# Side-chain swaps in an antibody Fv against an ATP synthase delta/epsilon protein

The target is an ATP synthase F1 complex delta/epsilon subunit N-terminal domain-containing protein from the Parcubacteria group.

Target sequence: MYLHIYTLAKPVFFEEAQSVRLKTAVGELTILDNHRPLIAPVEKGTITVVDKRGKESTFETEGGTLEVRAGNEVNILAG

Starting Fv, numbered sequentially along each chain: VH: EVQLVESGGGLVQPGGSLRLSCAASGYTILDYDTHWVRQAPGKGLEWVARVIVSEGIESYNQKFKGRFTLSVDNSKNTAYLQMNSLRAEDTAVYYCARYKPHWWGQGTLVTVSS VL: DIQMTQSPSSLSASVGDRVTITCRSSQSLLYGGFFNELHWYQQKPGKAPKLLIYTASVLLSGVPSRFSGSGSGTDFTLTISSLQPEDFATYFCSQSYSDKITFGQGTKVEIK

In silico complex, binder last:
């Protein structure tokens, strides 16, 4: 999937990923390829990304917005 | 790693037809969007069409009014652009690309001339 | 359709100069209040376009830091802070706000 993670100050991840795991108001979600469209609030916590090579990266956030778009694109505005 | 290779360009007479191929490697074409963009000699870029196979979505530039049709063969990891009723003004390099577009092929030249 | 207008159509500059190219859209490209669906491409003669800047301001990996993008809504700017010989190219903006992508007419940058 195309994964884009922004903060208000700068982009922090702009690559393809296998998965992203994050905390939302309805629980912890793991987003994989071709996840159905949704928009959800992101809660304070750790965003965990696995890239196409299988490398894990983590990003801390105070909250934000998750958007899953058609065309295998995932956008996260993190605070 | 991600590559797109166009083929099927060539010389064709006005009113003729041609099918372009976009062979993808390094990813599964079913999982991503595929665009066609063209560029006439010495001119700018013009978006032609887009398919998102997993969503069943096809979008066309209205300028081509049903003359051009998209298709995809998942078993060959290849997208196609069928071009019918070709005109001299369709002479251009045709690129396939994915993601807004981010990755581009090298292009294939279509020349429509008597 | 969303019309994209670039300025200037062409320019000549010397190595080391600061170069600025503008792009204006016929409607706002600000999606959801936080993403500008505006992208910048570089195209060298005989080559396919190359994406430089995504969502108005994000440089792709491997793009030199002398390139920057700014703007929001309808008015956007690509800046090359210190022009290099390899920056001779045509630059395009594009929008992905609608399902029907459109491009600016291009700006040709020539090195003196």
């Amino acid at each position: 999937m195309y994964l884009h993670i922004y903060t208000l100050a700068k982009p922090v991840f702009f690559e393809e990923a296998q998965s992203v795991r994050l905390k939302t108001a309805v629980g912890e979600l793991t987003i994989l390829d071709n996840h159905r469209p949704l928009i959800a609030p992101v809660e304070k916590g750790t965003i965990t990304v696995v890239d196409k090579r299988g490398k894990e990266s983590t990003f801390e956030t105070e909250g934000g917005t998750l958007e899953v778009r058609a065309g295998n694109e995932v956008n996260i505005l993190a605070g | 790693e991600v590559q797109l290779v166009e083929s099927g360009g060539g010389l064709v007479q006005p009113g003729g037809s041609l099918r372009l191929s976009c062979a993808a490697s390094g990813y599964t074409i079913l999982d991503y969007d595929t665009h066609w963009v063209r560029q006439a000699p010495g001119k700018g870029l013009e978006w032609v069409a887009r398919v998102i196979v997993s969503e069943g979505i096809e979008s066309y530039n209205q300028k081509f009014k049903g003359r051009f049709t998209l298709s995809v063969d998942n078993s060959k990891n290849t997208a196609y652009l069928q071009m019918n009723s070709l005109r001299a003004e369709d002479t251009a390099v045709y690129y396939c690309a994915r993601y807004k577009p981010h990755w581009w092929g090298q292009g294939t030249l279509v020349t429509v001339s008597s | 359709d969303i019309q994209m207008t670039q300025s200037p159509s062409s320019l000549s500059a010397s190595v080391g100069d600061r170069v600025t190219i503008t792009c204006r859209s016929s409607q706002s490209l600000l999606y959801g209040g936080f993403f500008n669906e505006l992208h910048w491409y570089q195209q060298k003669p005989g080559k396919a376009p190359k994406l430089l800047i995504y969502t108005a301001s994000v440089l792709l990996s491997g793009v030199p830091s002398r390139f920057s993008g700014s703007g929001s809504g309808t008015d956007f700017t690509l800046t090359i802070s210190s022009l290099q010989p390899e920056d001779f190219a045509t630059y395009f903006c594009s929008q992905s706000y609608s399902d029907k992508i459109t491009f600016g007419q291009g700006t040709k940058v020539e090195i003196k």

All structures and binding outcomes here are computed predictions, not measurements.

## VH I52L, VH Y99L and VL Y31I

The first design combines VH I52L, VH Y99L and VL Y31I, and is predicted to bind more weakly than the starting Fv, which remains the baseline. Originally, VH I52 in CDR-H2 rests on target G71, VH Y99 in CDR-H3 contacts target Y2, H4 and E73, and VL Y31 in CDR-L1 contacts target E67 and R69. Both tyrosines donate or accept hydrogen bonds that aliphatic replacements cannot, but the variant cannot be placed reliably, and no single swap can be blamed.

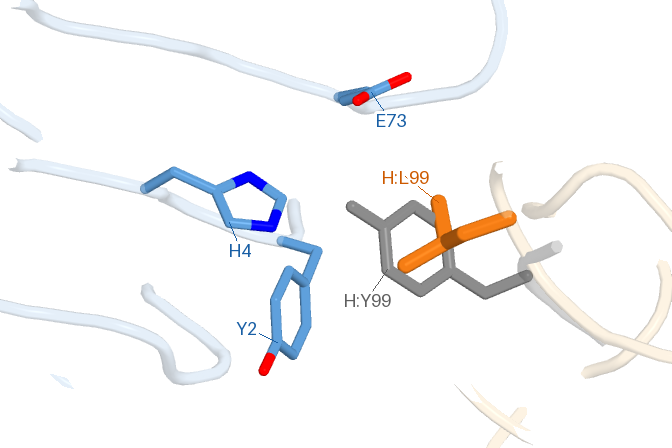
VH Y99L beside target Y2, H4 and E73, with the old side chain gray, the new one orange and target residues blue. The close-ups each come from a single predicted structure, whose polar contacts are dashed; the text goes by what most predictions agree on, which may be fewer bonds.

## VH Y99R

With VH Y99R alone, predicted binding is essentially unchanged. Arginine preserves the packing on target Y2 and the hydrogen bond to H4, and forms a salt bridge with E73, while VL T55 loses contact with target Y6. Gain and loss may offset each other, and the baseline keeps its tyrosine.

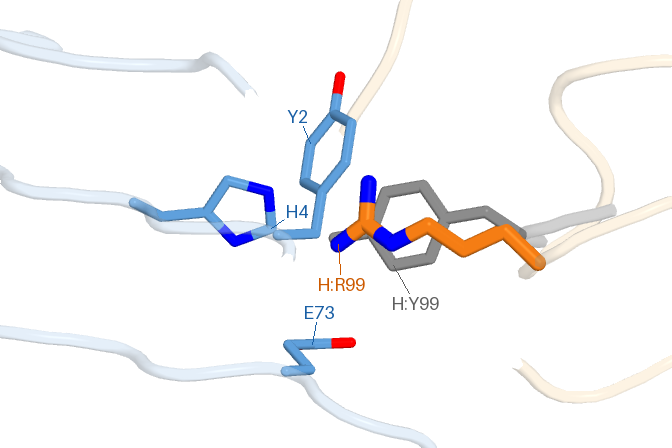
VH Y99R with target Y2, H4 and E73.

## VL V58M

The CDR-L2 swap VL V58M leaves predicted affinity about level. Methionine covers target P11 and F14 as valine does, although VL T55 stops packing on target Y6. This nonpolar patch seems to accept either hydrophobic side chain without rewarding extra length. Valine stays.

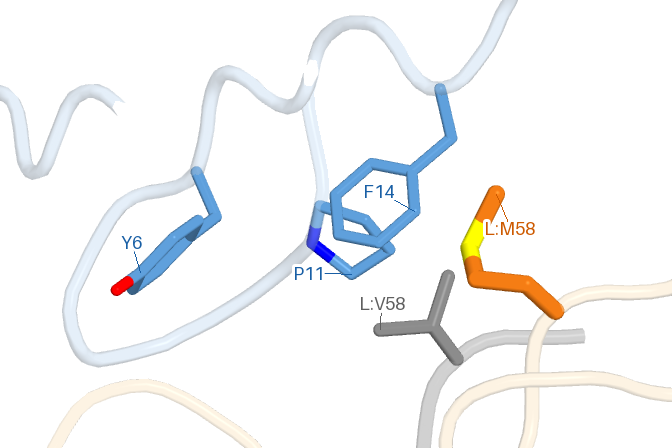
VL V58M with target Y6, P11 and F14.

## VH Y99A

VH Y99A is neither favored nor disfavored by the calculation, and is not adopted. Alanine gives up the ring's contacts with target Y2, H4 and E73. Elsewhere, VL F35 gains packing on target T65 and E67, while the hydrogen bonds from VH D31 to target N34 and from VL Y31 to target E67 disappear. Despite its many contacts, the tyrosine appears dispensable, perhaps because the interface readjusts.

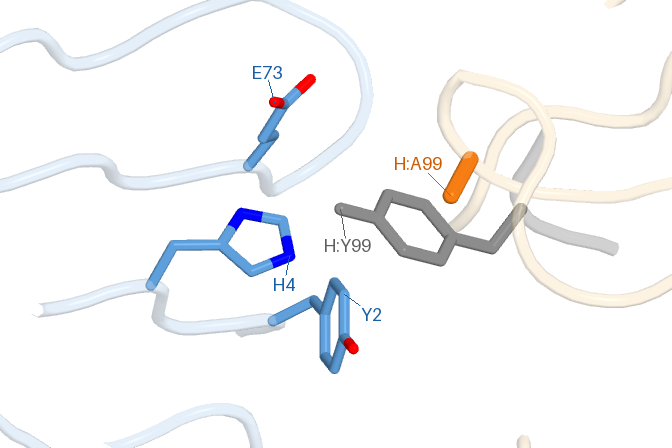
VH Y99A with target Y2, H4 and E73.

## VH D31Y, VH Y32F and VL T55S

Together, VH D31Y, VH Y32F and VL T55S are predicted to impair binding, so the baseline stands. In CDR-H1, VH D31 hydrogen-bonds to target N34, and VH Y32 to target E16 and the M1 backbone; in CDR-L2, VL T55 packs on and hydrogen-bonds to target Y6. The swaps add bulk, remove a hydroxyl and remove a methyl group, respectively. The model settles on no dependable arrangement, leaving their separate effects unknown.

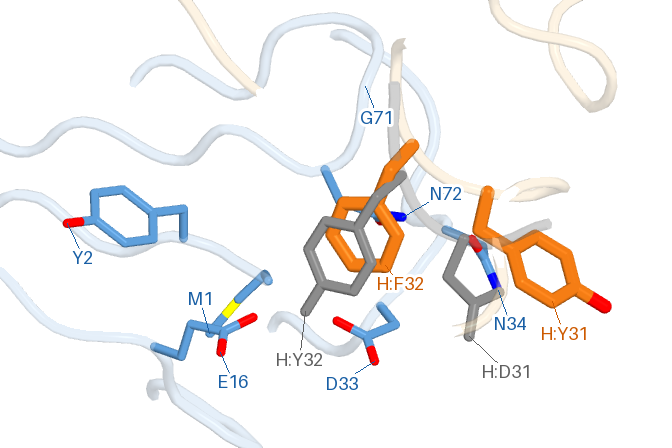
VH Y32F and VH D31Y with target M1, Y2, E16, D33, N34, G71 and N72.

## VL F35H

Predicted binding is effectively unchanged by VL F35H in CDR-L1. Phenylalanine lies against target Y6 and N75, whereas the smaller histidine reaches only N75. VL F34 gains packing on target E67, and VL T55 loses its packing on target Y6. A more polar ring is apparently tolerated, but it is not carried forward.

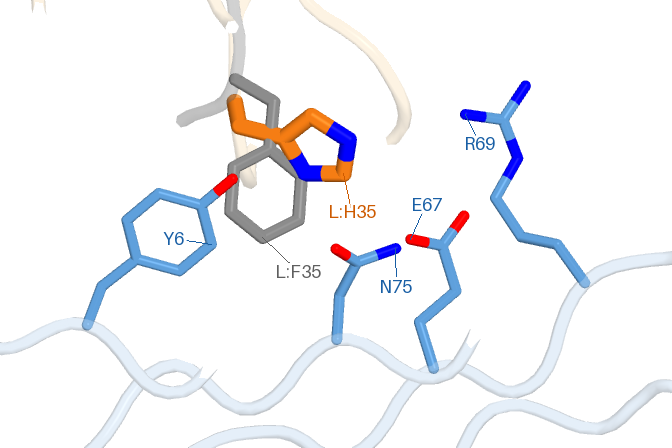
VL F35H with target Y6, E67, R69 and N75.

## VH D31T

The design carrying VH D31T is predicted to bind more tightly and becomes the baseline. Aspartate places a negative charge near target D33; neutral threonine packs against that residue and retains the backbone hydrogen bond to target N72. The bond to target N34 is lost, as are the contacts of VL T55 with target Y6, while VH S54 now touches target N34. Relief of charge repulsion is a plausible source of the gain.

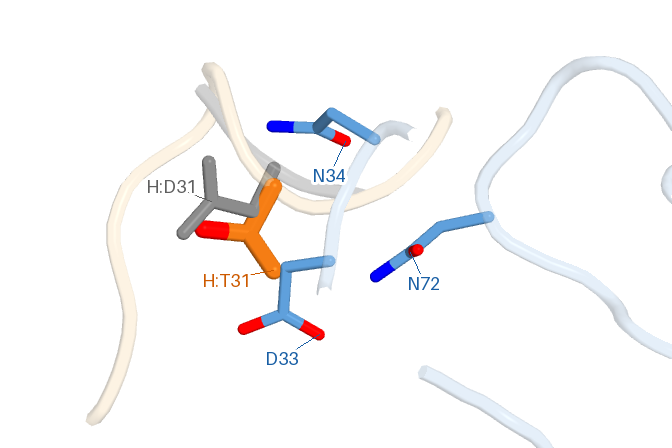
VH D31T with target D33, N34 and N72.

## VL Y31H

Predicted affinity is higher with VL Y31H, which joins the baseline. Like tyrosine, histidine hydrogen-bonds to target E67 and packs on E67 and R69. VL F34 gains contact with target T65, and VH Y99 loses its hydrogen bond to target H4. The compact ring may suit this charged surface better, but the contacts do not clearly explain the difference.

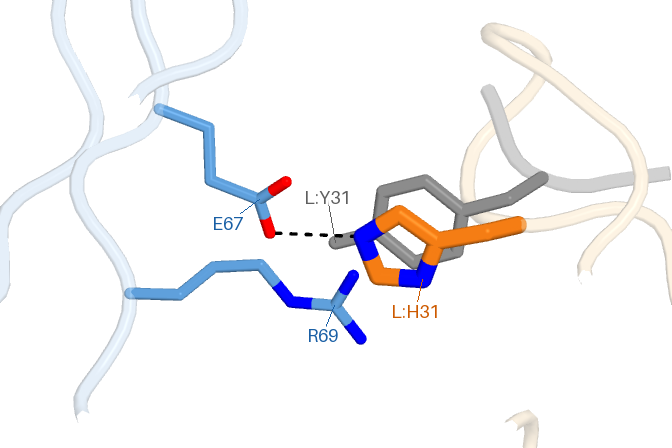
VL Y31H with target E67 and R69.

## VH I52Y, VH K100V and VL F34I

A design with VH I52Y, VH K100V and VL F34I is predicted to bind far more weakly and is set aside. In the baseline, VH I52 touches target G71, VH K100 in CDR-H3 forms a salt bridge with target E73 despite lying near R69, and VL F34 in CDR-L1 covers target T65, E67 and L77. No trustworthy complex emerges for the variant. Crowding, the missing charge and the missing aromatic surface could each contribute.

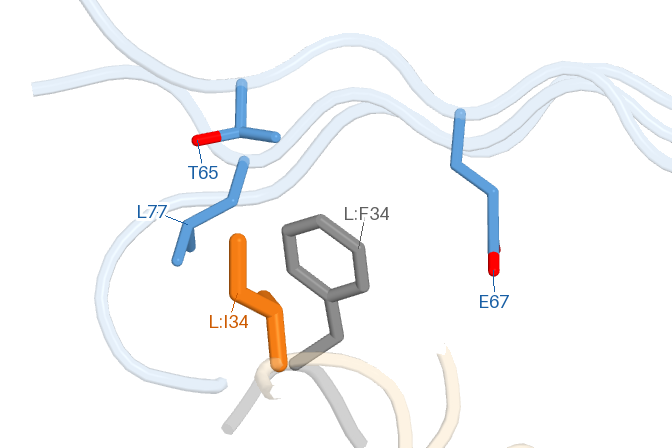
VL F34I with target T65, E67 and L77.

## VL G32K

VL G32K, in CDR-L1, makes little difference to predicted binding. Glycine has no lasting target contact, whereas lysine reaches target I39 and pairs with E67. VH E55 also gains packing on target A70, and VH Y99 recovers its bond to target H4. The cost of ordering and desolvating a lysine may cancel these additions. The baseline retains glycine.

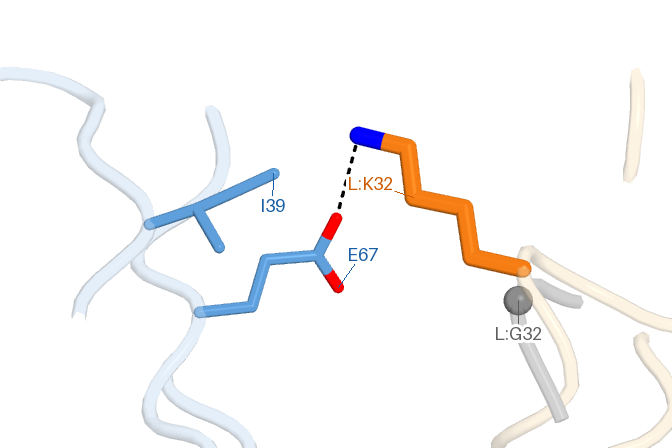
VL G32K with target I39 and E67.

## VH W103M

The calculation disfavors VH W103M at the end of CDR-H3. In the current baseline, tryptophan packs against target E16; methionine holds no stable contact, and the backbone hydrogen bond between VH L30 and target N34 also goes. The broad, rigid indole may both touch the target and support the loop. Tryptophan is kept.

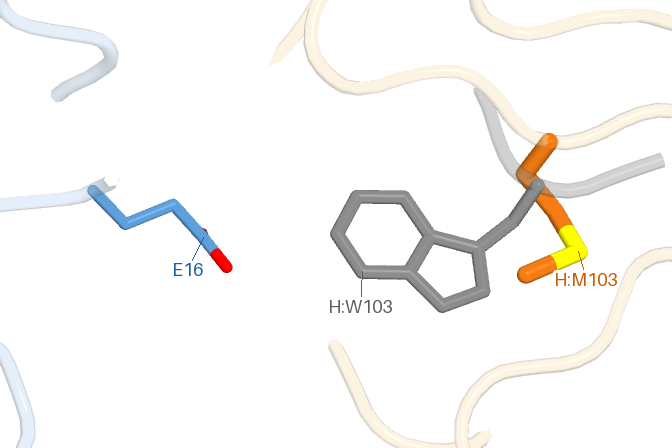
VH W103M with target E16.

## VH L30S, VL G32K and VL F35Y

Predicted binding is improved by the combination of VH L30S, VL G32K and VL F35Y, and all three enter the baseline. VL Y35 keeps phenylalanine's packing on target Y6 and N75 and adds hydrogen bonds to E67, R69 and N75. VL K32 touches target I39, this time without the salt bridge, while VH S30 in CDR-H1 loses the backbone bond to target N34. VH E55 gains packing on target A70, and VL H31 stops packing on target E67.

The new hydroxyl is an attractive explanation, since VL G32K alone has little predicted effect, but no design isolates it from the other swaps.

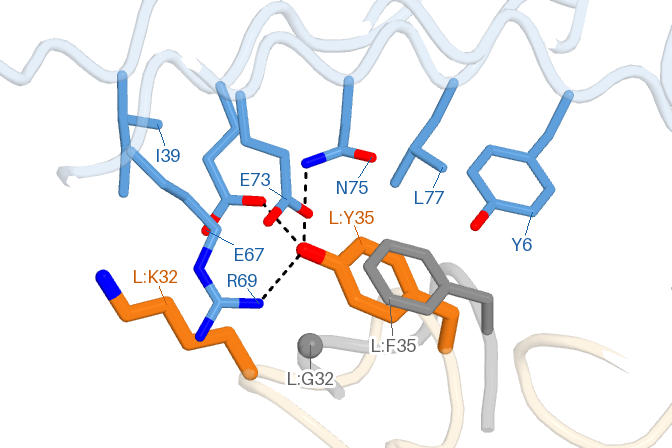
VL F35Y and VL G32K with target Y6, I39, E67, R69, E73, N75 and L77.

## VH E55D

Shortening a CDR-H2 side chain through VH E55D is predicted to improve binding, and the baseline takes this swap. Aspartate still packs on target A70 and adds a hydrogen bond to the G71 backbone; VH D33 also gains one to target Y2. Because the charge is the same, the benefit probably comes from better placement of the carboxylate against this target loop.

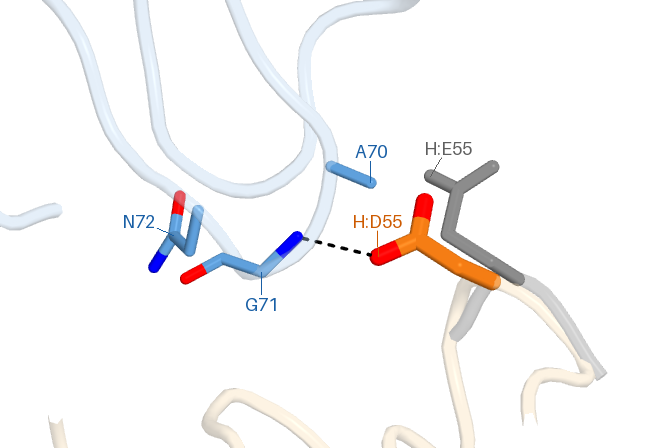
VH E55D with target A70, G71 and N72.

## VL T55M

With VL T55M, predicted affinity is much lower, and threonine is retained. Threonine packs on and hydrogen-bonds to target Y6, while methionine only grazes Y6, F14 and E73. VL E37 also ends up near the like-charged target E73, and VL F34 loses contact with target E67. Earlier designs lose the threonine's contacts without a predicted penalty, so poor accommodation of the longer side chain is a likelier cause than the missing bond alone.

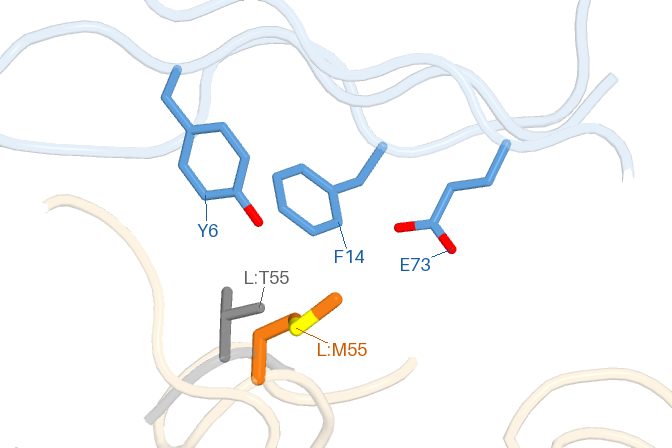
VL T55M with target Y6, F14 and E73.

## VH D55S

The VH D55S design is predicted to bind more weakly than the baseline, which keeps aspartate. Serine makes only glancing contact with target A70 and G71, losing the hydrogen bond to the G71 backbone. Taken with the glutamate result, this suggests that aspartate has a suitable reach and acceptor geometry, and that smallness alone is insufficient.

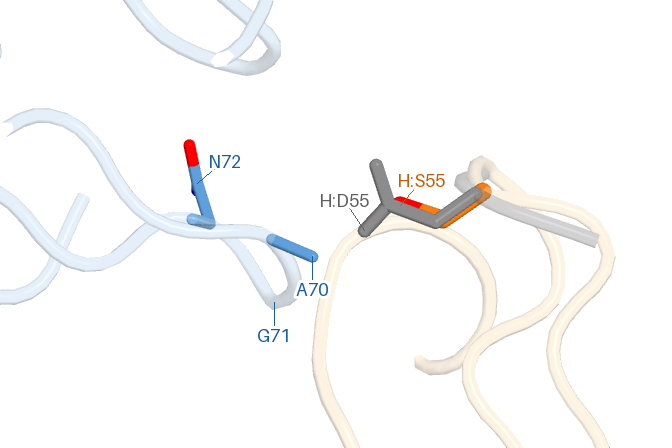
VH D55S with target A70, G71 and N72.

## VL H31Y

Restoring tyrosine through VL H31Y reduces predicted binding, so histidine stays. Both rings hydrogen-bond to target E67 and pack on R69, but with tyrosine the neighboring VL K32 loses contact with target I39. The preference for histidine thus holds in two backgrounds, possibly because of its smaller size, although the direct contacts do not distinguish the two residues.

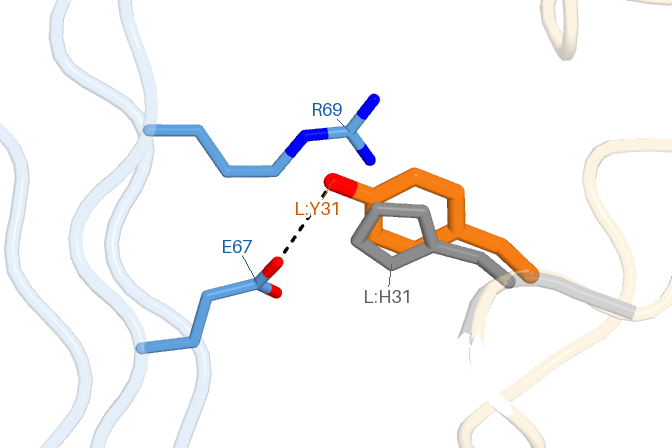
VL H31Y with target E67 and R69.

## What the target asks of a binder

The best design overall carries VH L30S, D31T and E55D with VL Y31H, G32K and F35Y. It has a confidently modeled interface and is predicted to bind far more tightly than the starting Fv.

Its sequence: VH: EVQLVESGGGLVQPGGSLRLSCAASGYTISTYDTHWVRQAPGKGLEWVARVIVSDGIESYNQKFKGRFTLSVDNSKNTAYLQMNSLRAEDTAVYYCARYKPHWWGQGTLVTVSS VL: DIQMTQSPSSLSASVGDRVTITCRSSQSLLHKGFYNELHWYQQKPGKAPKLLIYTASVLLSGVPSRFSGSGSGTDFTLTISSLQPEDFATYFCSQSYSDKITFGQGTKVEIK

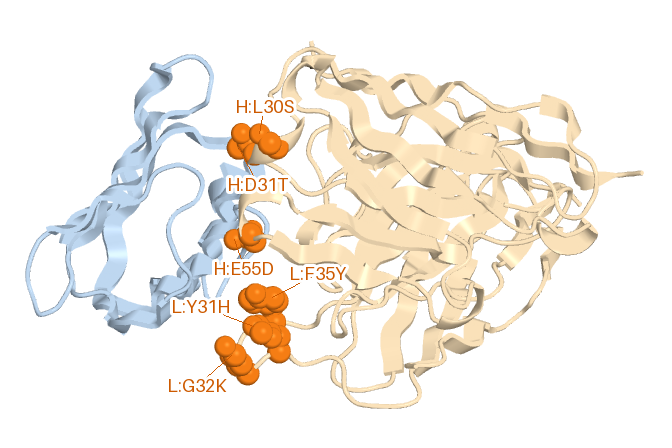
The complete final complex, with the target pale blue, the binder pale orange and side chains that differ from the start as orange spheres.

On the heavy chain, the predictions favor neutral threonine at VH 31 beside target D33, aspartate at VH 55 against the target A70–G71 loop, and tryptophan over methionine at VH 103. VH Y32 and R98 engage target Y2 and E16, and VH K100 pairs with target E73, although none is tested alone.

On the light chain, they favor polar rings facing target E67 and R69: histidine at VL 31 and, with less certain credit, tyrosine at VL 35. VL E37 supplies a salt bridge to target R69, VL F34 covers target L77, and small, polar VL T55 sits against target Y6. Either valine or methionine serves at VL 58 over target P11 and F14, while VH 99 tolerates tyrosine, arginine or alanine.

The predictions argue against aspartate at VH 31 near target D33, glutamate or serine at VH 55, tyrosine at VL 31 and, most strongly among single swaps, methionine at VL 55.